Tuning a minibinder against sarcosine oxidase subunit gamma

The starting design is a helical minibinder of 71 residues that rests mainly through its second and third helices on sarcosine oxidase subunit gamma from an Oceanospirillaceae bacterium. All structures and effects on binding described here come from a prediction model, and none from a laboratory measurement.

Target sequence, possibly one domain of the protein: MASALEQHFAMPQVFAAVSINEVAATKMWQLEGFASVEAQVAKLTNMAVPSAGKFTEAGDQRVVWQGKDRYFWLTDVTNVDSAEDFFATDQSQGKTQLQVSGADARALLARGIPVELDDAAFAVGDINMTHINHIGVSVMRLADVDEQPVFELWVMRGFAVSLMEFLTASAATLR

Starting binder: SVADLLRSFMDRLDFSEEERRALEEALEYYDRRYPGEDAKFFRAVMSNVEMVDPENEDLYDEYEEEFRRSQ

Modelled complex:
Amino acid sequence: MASALEQHFAMPQVFAAVSINEVAATKMWQLEGFASVEAQVAKLTNMAVPSAGKFTEAGDQRVVWQGKDRYFWLTDVTNVDSAEDFFATDQSQGKTQLQVSGADARALLARGIPVELDDAAFAVGDINMTHINHIGVSVMRLADVDEQPVFELWVMRGFAVSLMEFLTASAATLR
Amino acid sequence: SVADLLRSFMDRLDFSEEERRALEEALEYYDRRYPGEDAKFFRAVMSNVEMVDPENEDLYDEYEEEFRRSQ
Repeated sequence: MASALEQHFAMPQVFAAVSINEVAATKMWQLEGFASVEAQVAKLTNMAVPSAGKFTEAGDQRVVWQGKDRYFWLTDVTNVDSAEDFFATDQSQGKTQLQVSGADARALLARGIPVELDDAAFAVGDINMTHINHIGVSVMRLADVDEQPVFELWVMRGFAVSLMEFLTASAATLR
Repeated sequence: SVADLLRSFMDRLDFSEEERRALEEALEYYDRRYPGEDAKFFRAVMSNVEMVDPENEDLYDEYEEEFRRSQ
């Protein structure tokens, strides 16, 4: 399926001190169950399962906490079996992934996000499910690139254009 | 149907027109993606509902109970 942004934005969108780019995992698996799923997630992914408000990474894979007994797994694994108390659903086509990076990444995001973004409050490996400009997002603090901060945003496909319009308009005013 | 149940859940929430449109798009996608797999369909759509409005955990638990009873 084509990106929701493909016919609306060239990527990346680059400003003096911030870049906004669309990225994608091969697959984004929603993993959840009716009770504690941590053991099943650990066994399936062979990764450390993050605590609340965190994500873990191994190679090109990521496991992201997404609420009580719910995780997203970024991986190139194309088939995951569900079980009676453990559900795997493919969310790859329903979400858009954006990365916001650069010296002014926090200043840009702070225009719409009510959550404190300084590293003391939002460290590398942290995730928050919040809103940016009234649009529901998951925000992740990724490791720095070239000593500059990197954040990744997940948004419903249906809001991807609206989010990009907000981000690019906001970035243009940062100079 | 599960689609009708999900729409009734969305009607109970105070979504903007834009939010409701985005959720309806997601519902239509997952209905086609998971034909005959009602639990996967339900959970995929509800993940998106909760993303739009994350503050209603108790209500979402009630929706899950209602879904399970409909099975």

Binder helix 2 lies against the target's Met156 and Phe159 and reaches its Asp90 and Gln91. Helix 3 crosses the target's strands, from Phe87 and Glu32 to Lys95 and Arg70, while helix 4 touches the target's Phe34. Each trial alters the working design, the best so far, and is compared with it. Substitutions always refer to the binder.

1. The first trial is A22P+Y34W+N48Q+E50K. Binder Ala22 rests on the target's Met156 and Phe159, Tyr34 meets Thr89 and the Asp90 backbone, Asn48 hydrogen-bonds to Lys95 beside Met156, and Glu50 forms a salt bridge with Arg70. The variant is a poorer predicted binder. Pro22 adds contact with the target's Gly158, Trp34 touches Asp90 without the hydrogen bond, Gln48 trades Lys95 for Gln91 and the Gly94 backbone, and Lys50 brings positive charge near Arg70. Lost polar pairings or a proline-strained helix could be responsible, but the effects cannot be separated.

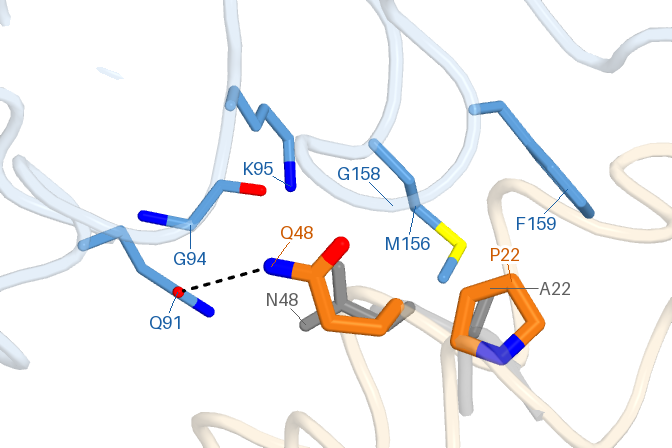
N48Q and A22P near the target's Gln91, Lys95, Met156 and Phe159, with old side chains gray, new ones orange and target residues blue. Only one of the repeated predictions is pictured each time, with dashes for its possible hydrogen bonds; the text counts only contacts that most of the models share.

2. Y34F removes the hydroxyl from a binder loop tyrosine that lies on the target's Thr89 and hydrogen-bonds to the backbone of Asp90. Computed binding goes down. The new ring still covers Thr89 but cannot make the hydrogen bond, which probably explains the loss in this setting.

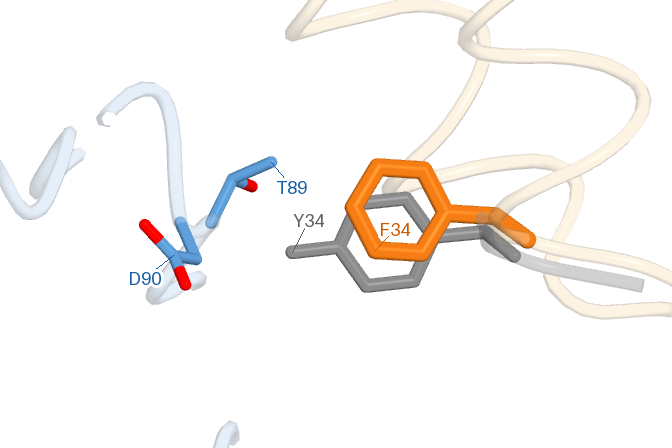
Y34F beside the target's Thr89 and Asp90.

3. In helix 3, M51V shortens a side chain that nestles among the target's Lys95, Trp154, Val155 and Met156. The modelled interaction gets weaker. Valine only grazes Lys95, and binder Arg43 and Ala44 lose their backbone hydrogen bonds to the target. The site seems to need the reach of methionine, whose flexible chain can follow an uneven surface.

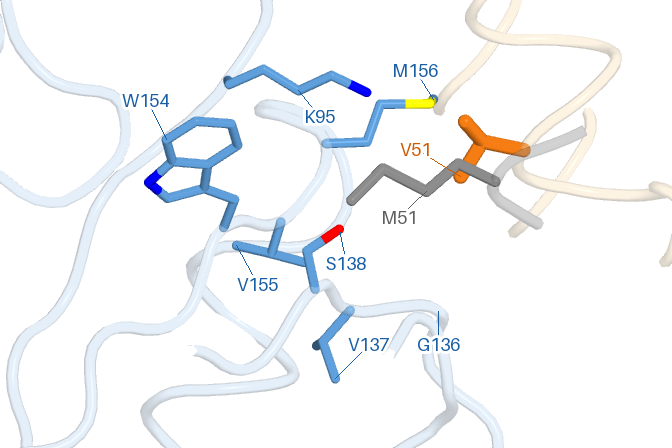
M51V with target residues including Lys95, Trp154, Val155 and Met156.

4. A22S adds a hydroxyl to the helix 2 alanine that sits against the target's Met156 and Phe159. The result is expected to be a much weaker binder, and the model cannot place it reliably. A plausible reason is that a hydroxyl pressed against these nonpolar groups gives up water without finding another partner.

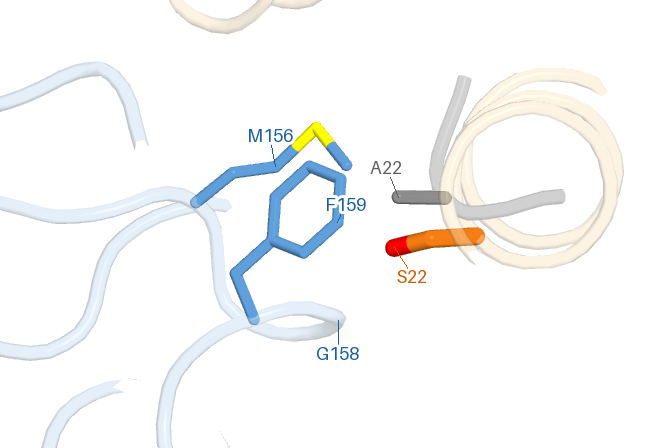
A22S near the target's Met156, Gly158 and Phe159.

5. Next comes A22Y+Y30H+R43K+N48A. Binder Ala22 touches the target's Met156 and Phe159, while Tyr30 and Asn48 hydrogen-bond to Gln91 and Lys95, respectively. Arg43 pairs with the target's Glu32, lies against its Phe34 and Phe87, and bonds through the backbone to Gln30. This variant is far inferior by the score and has no dependable docking arrangement. Crowding at position 22 and disrupted polar contacts are both possible causes, though neither is isolated.

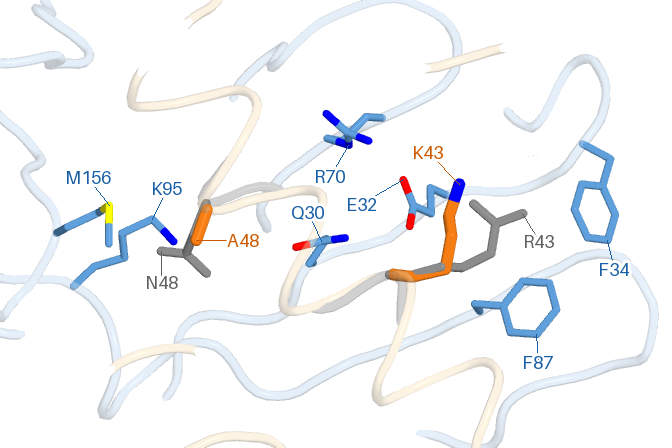
R43K and N48A, with the variant laid onto the earlier design's pose, near the target's Glu32, Phe87, Lys95 and Met156.

6. N48T replaces the helix 3 asparagine that hydrogen-bonds to the target's Lys95 and touches Met156. Computed binding falls. Threonine keeps the Met156 contact but loses the bond to Lys95, suggesting that its hydroxyl sits too close to the binder backbone to reach the lysine.

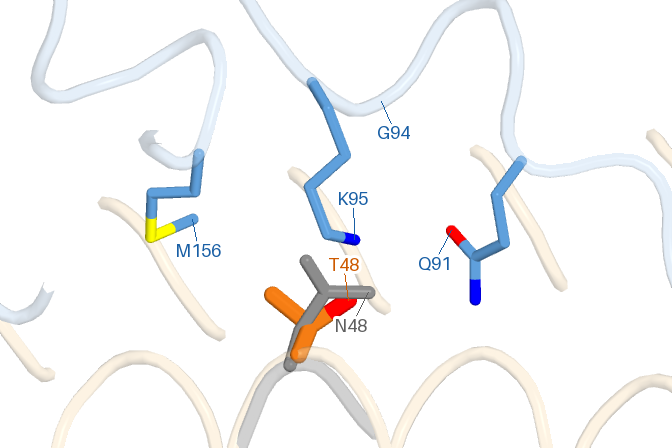
N48T among the target's Gln91, Gly94, Lys95 and Met156.

7. E19S trims a helix 2 glutamate that leans on the target's Phe159. The modelled interaction is essentially unchanged, and the substitution is not kept. Serine hardly reaches the ring, and binder Val52 and Pro54 lose contact with the target's His131. These contacts appear to contribute little here.

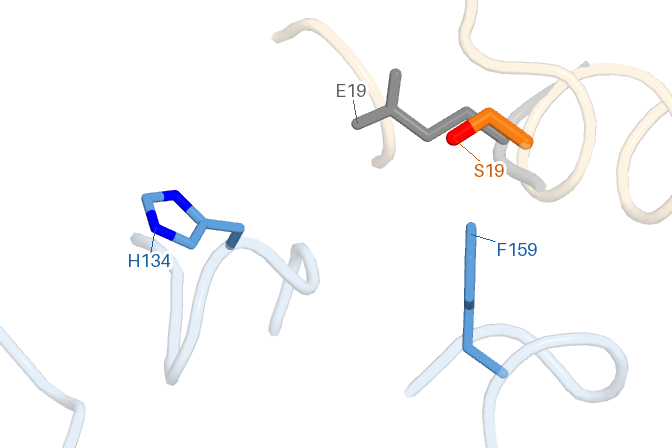
E19S near the target's His134 and Phe159.

8. With E50D, the helix 3 acid paired with the target's Arg70 becomes one carbon shorter. The variant is about level by the score, so Glu50 stays. Aspartate preserves the salt bridge and also lies against the arginine, which may be why the shorter chain makes so little difference.

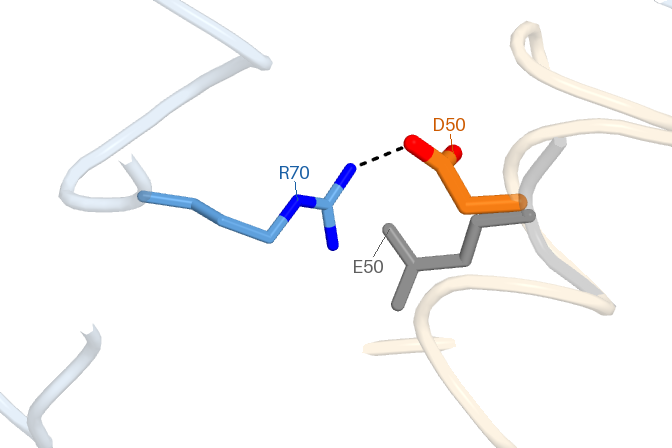
E50D beside the target's Arg70.

9. A26G deletes a helix 2 methyl group that only brushes the target's Met156. The variant is a poorer predicted binder. Glycine makes no lasting contact with the target. So faint an original contact hardly explains the result, and glycine's tendency to loosen helices may matter more.

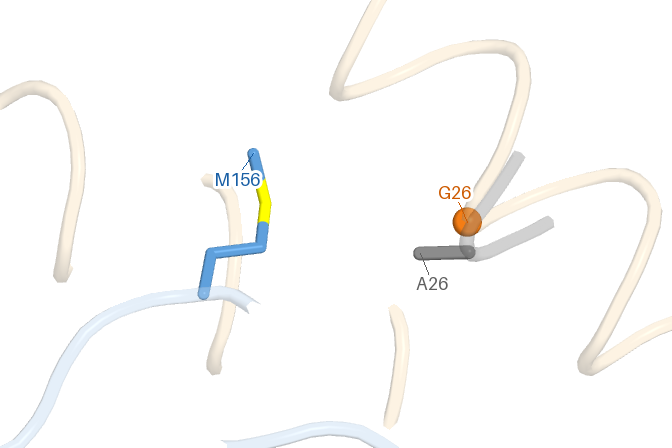
A26G near the target's Met156.

10. N48P puts proline in place of the binder asparagine that meets the target's Lys95 and Met156. Computed binding drops sharply, and the binder's placement becomes uncertain. Proline offers neither a polar side chain for the lysine nor a backbone NH for the helix, so it probably disturbs helix 3 as well as the local contact.

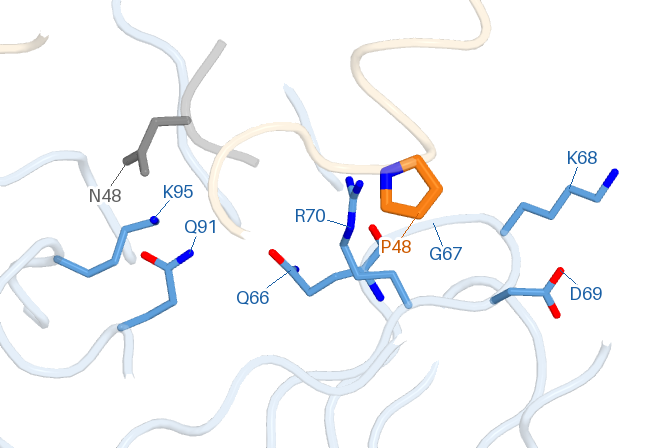
N48P, with the variant laid onto the earlier design's pose, near the target's Arg70, Gln91 and Lys95.

11. A22V enlarges the binder alanine facing the target's Met156 and Phe159. The modelled interaction gets stronger, and this variant becomes the working design. Valine keeps those contacts and adds Gly158, while binder Ser47 and Asn48 gain hydrogen bonds to the target's Gln91. Taken with the serine result, this suggests a patch that suits a compact, nonpolar side chain.

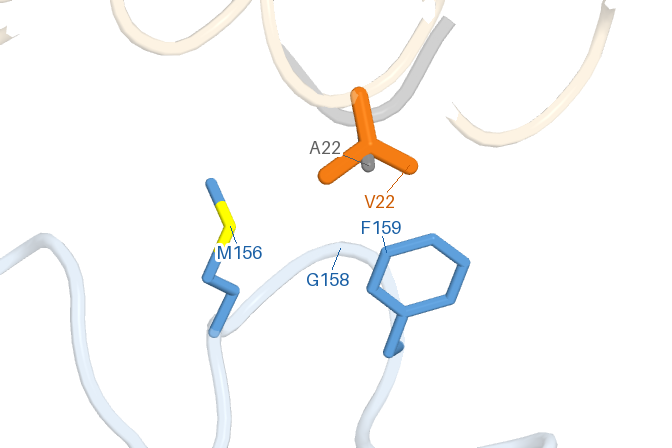
A22V against the target's Met156, Gly158 and Phe159.

12. This trial combines V22S+Y29R+E50D+M51Y. Binder Val22 covers the target's Met156, Gly158 and Phe159, Tyr29 touches Gln93, and Glu50 pairs with Arg70. Met51 lies among the target's Lys95, Gly136, Val137, Trp154 and Val155. The variant is a far poorer predicted binder, with no trustworthy pose. Ser22 is a likely contributor, given trial 4, whereas Asp50 was neutral alone. The effects of Arg29 and the bulky Tyr51 remain unknown.

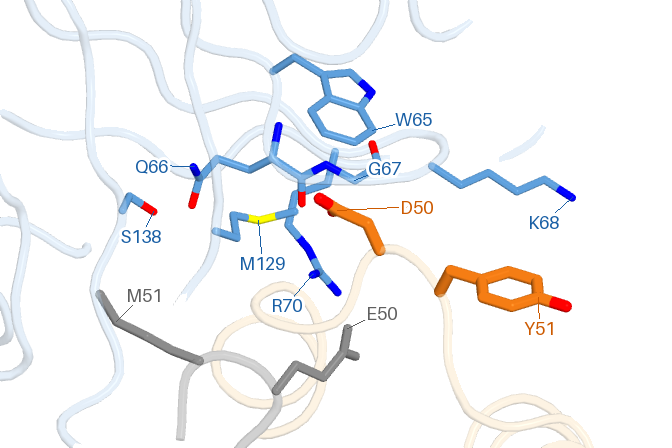
M51Y and E50D, with the variant laid onto the earlier design's pose, near the target's Arg70, Met129 and Ser138.

13. N48D gives a negative charge to the binder position that now hydrogen-bonds to the target's Gln91 and Lys95 and touches Met156. Computed binding goes up, and Asp48 joins Val22 in the working design. Aspartate forms a salt bridge with Lys95 and stays against Met156. Adding a complementary charge with almost no change in shape is the likely benefit. Elsewhere, binder Lys40 gains contacts with the target's Phe87 and Ala88, Tyr29 leaves Gln93, and Tyr34 loses its bond to the Asp90 backbone.

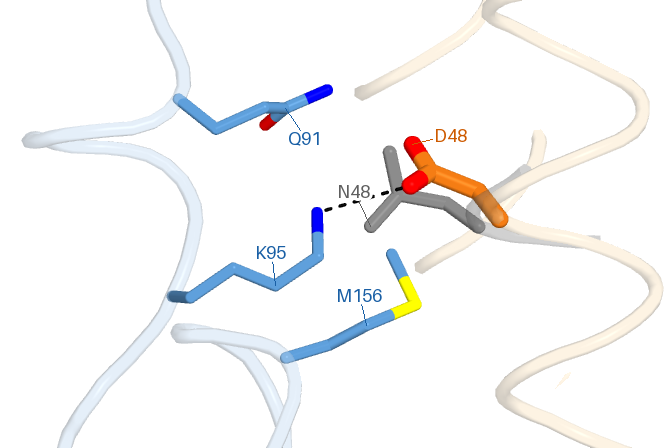
N48D with the target's Gln91, Lys95 and Met156.

14. Y30H swaps out the helix 2 tyrosine that hydrogen-bonds to the target's Gln91. The variant is inferior by the score. Histidine scarcely contacts Gln91, and binder Leu23 slips off the target's Met156. The smaller ring is probably too short to span the gap that tyrosine bridges.

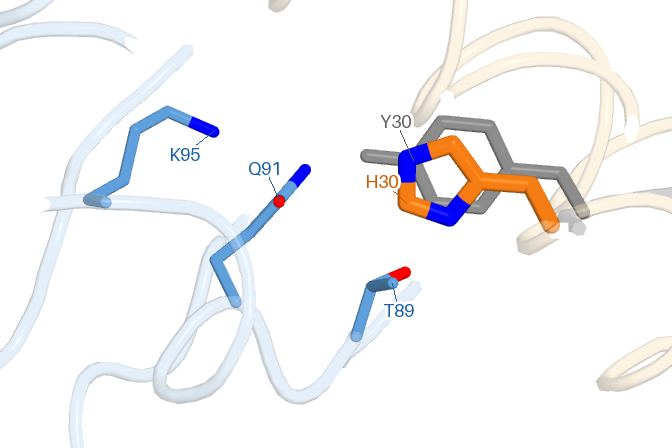
Y30H near the target's Thr89, Gln91 and Lys95.

15. Y29F takes the hydroxyl off a helix 2 tyrosine that currently has no consistent contact with the target. The result is expected to be a weaker binder. Phenylalanine settles on the target's Met1 and Gln93, and binder Arg33 and Tyr34 regain their bonds to Asp90. However, binder Lys40 loses the target's Ser82 and Phe87, and Ala39 leaves the target's Phe34. With gains and losses mixed, the contacts give no clear explanation.

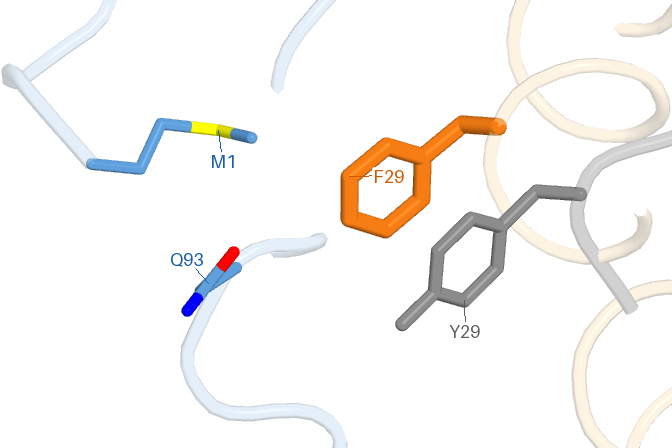
Y29F beside the target's Met1 and Gln93.

16. The substitutions here are E18K+K40R+E64P+F67Y. Binder Glu18 rests on the target's Phe159, and Lys40 meets Ser82, Phe87 and the Ala88 backbone. In helix 4, Glu64 and Phe67 both touch the target's Phe34. The modelled interaction gets much weaker, leaving no credible pose. A proline disrupting helix 4 is one possible cause, but none of these substitutions is tested alone.

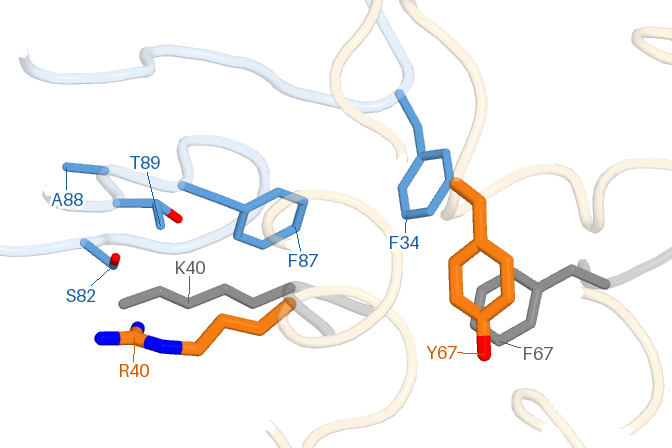
K40R and F67Y, with the variant laid onto the earlier design's pose, near the target's Phe34, Ser82, Phe87 and Ala88.

17. Y29F+Y34F+A39E+E50R alters both main helices and the loop between them. Binder Tyr29 has no regular partner, Tyr34 lies on the target's Thr89, Ala39 touches the target's Phe34 and Phe87, and Glu50 pairs with Arg70. The variant is a better predicted binder and becomes the working design. Phe29 spreads over the target's Met1, Gln93, Gly94 and Arg157, while binder Arg33 forms a salt bridge with Asp90. Binder Phe34 keeps Thr89, Glu39 keeps Phe87, and Arg50 lies against Arg70 despite their like charges. Y34F may cost less than in trial 2 because its hydrogen bond was already gone, and pairing between binder Glu57 and the target's Arg70 may offset the repulsion. No single substitution can be credited, especially as each phenylalanine lowered computed binding when tried alone.

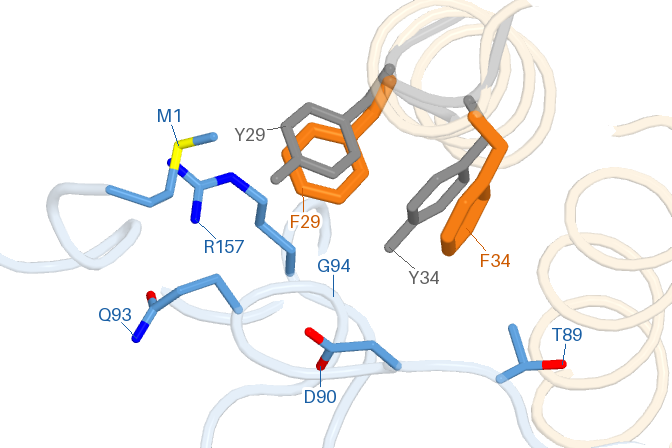
Y29F and Y34F, with the old binder laid onto the new pose, near the target's Met1, Thr89, Asp90, Gln93, Gly94 and Arg157.

The best design overall is that of trial 17, carrying A22V+Y29F+Y34F+A39E+N48D+E50R. It is a far better predicted binder than the starting design, and its interface is modelled with confidence.

Final binder: SVADLLRSFMDRLDFSEEERRVLEEALEFYDRRFPGEDEKFFRAVMSDVRMVDPENEDLYDEYEEEFRRSQ

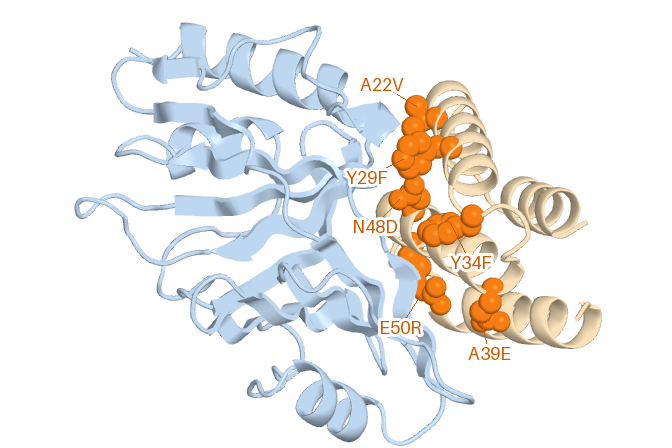
The whole final complex, with the target pale blue, the binder pale orange and the side chains that differ from the start as orange spheres.

Against this target, the predictions favor a compact, nonpolar residue at binder position 22, with valine the best tried, facing the target's Gly158 and Phe159. They favor aspartate at 48 to pair with the target's Lys95, methionine at 51 to reach toward Val155 and Met156, and tyrosine at 30 to hydrogen-bond with Gln91. Binder Arg33 and Arg43 complement the target's Asp90 and Glu32 in the final model, although neither is tested alone.

Other preferences are looser. Binder position 19 tolerates serine, and position 50 accepts either acid. Phenylalanine at 29 and 34, glutamate at 39 and arginine at 50 are favored only as a set. The predictions argue against serine at 22, glycine at 26, shorter side chains at 30 and 51, and threonine or proline at 48. Every variant with a new proline in a binder helix also has lower computed binding.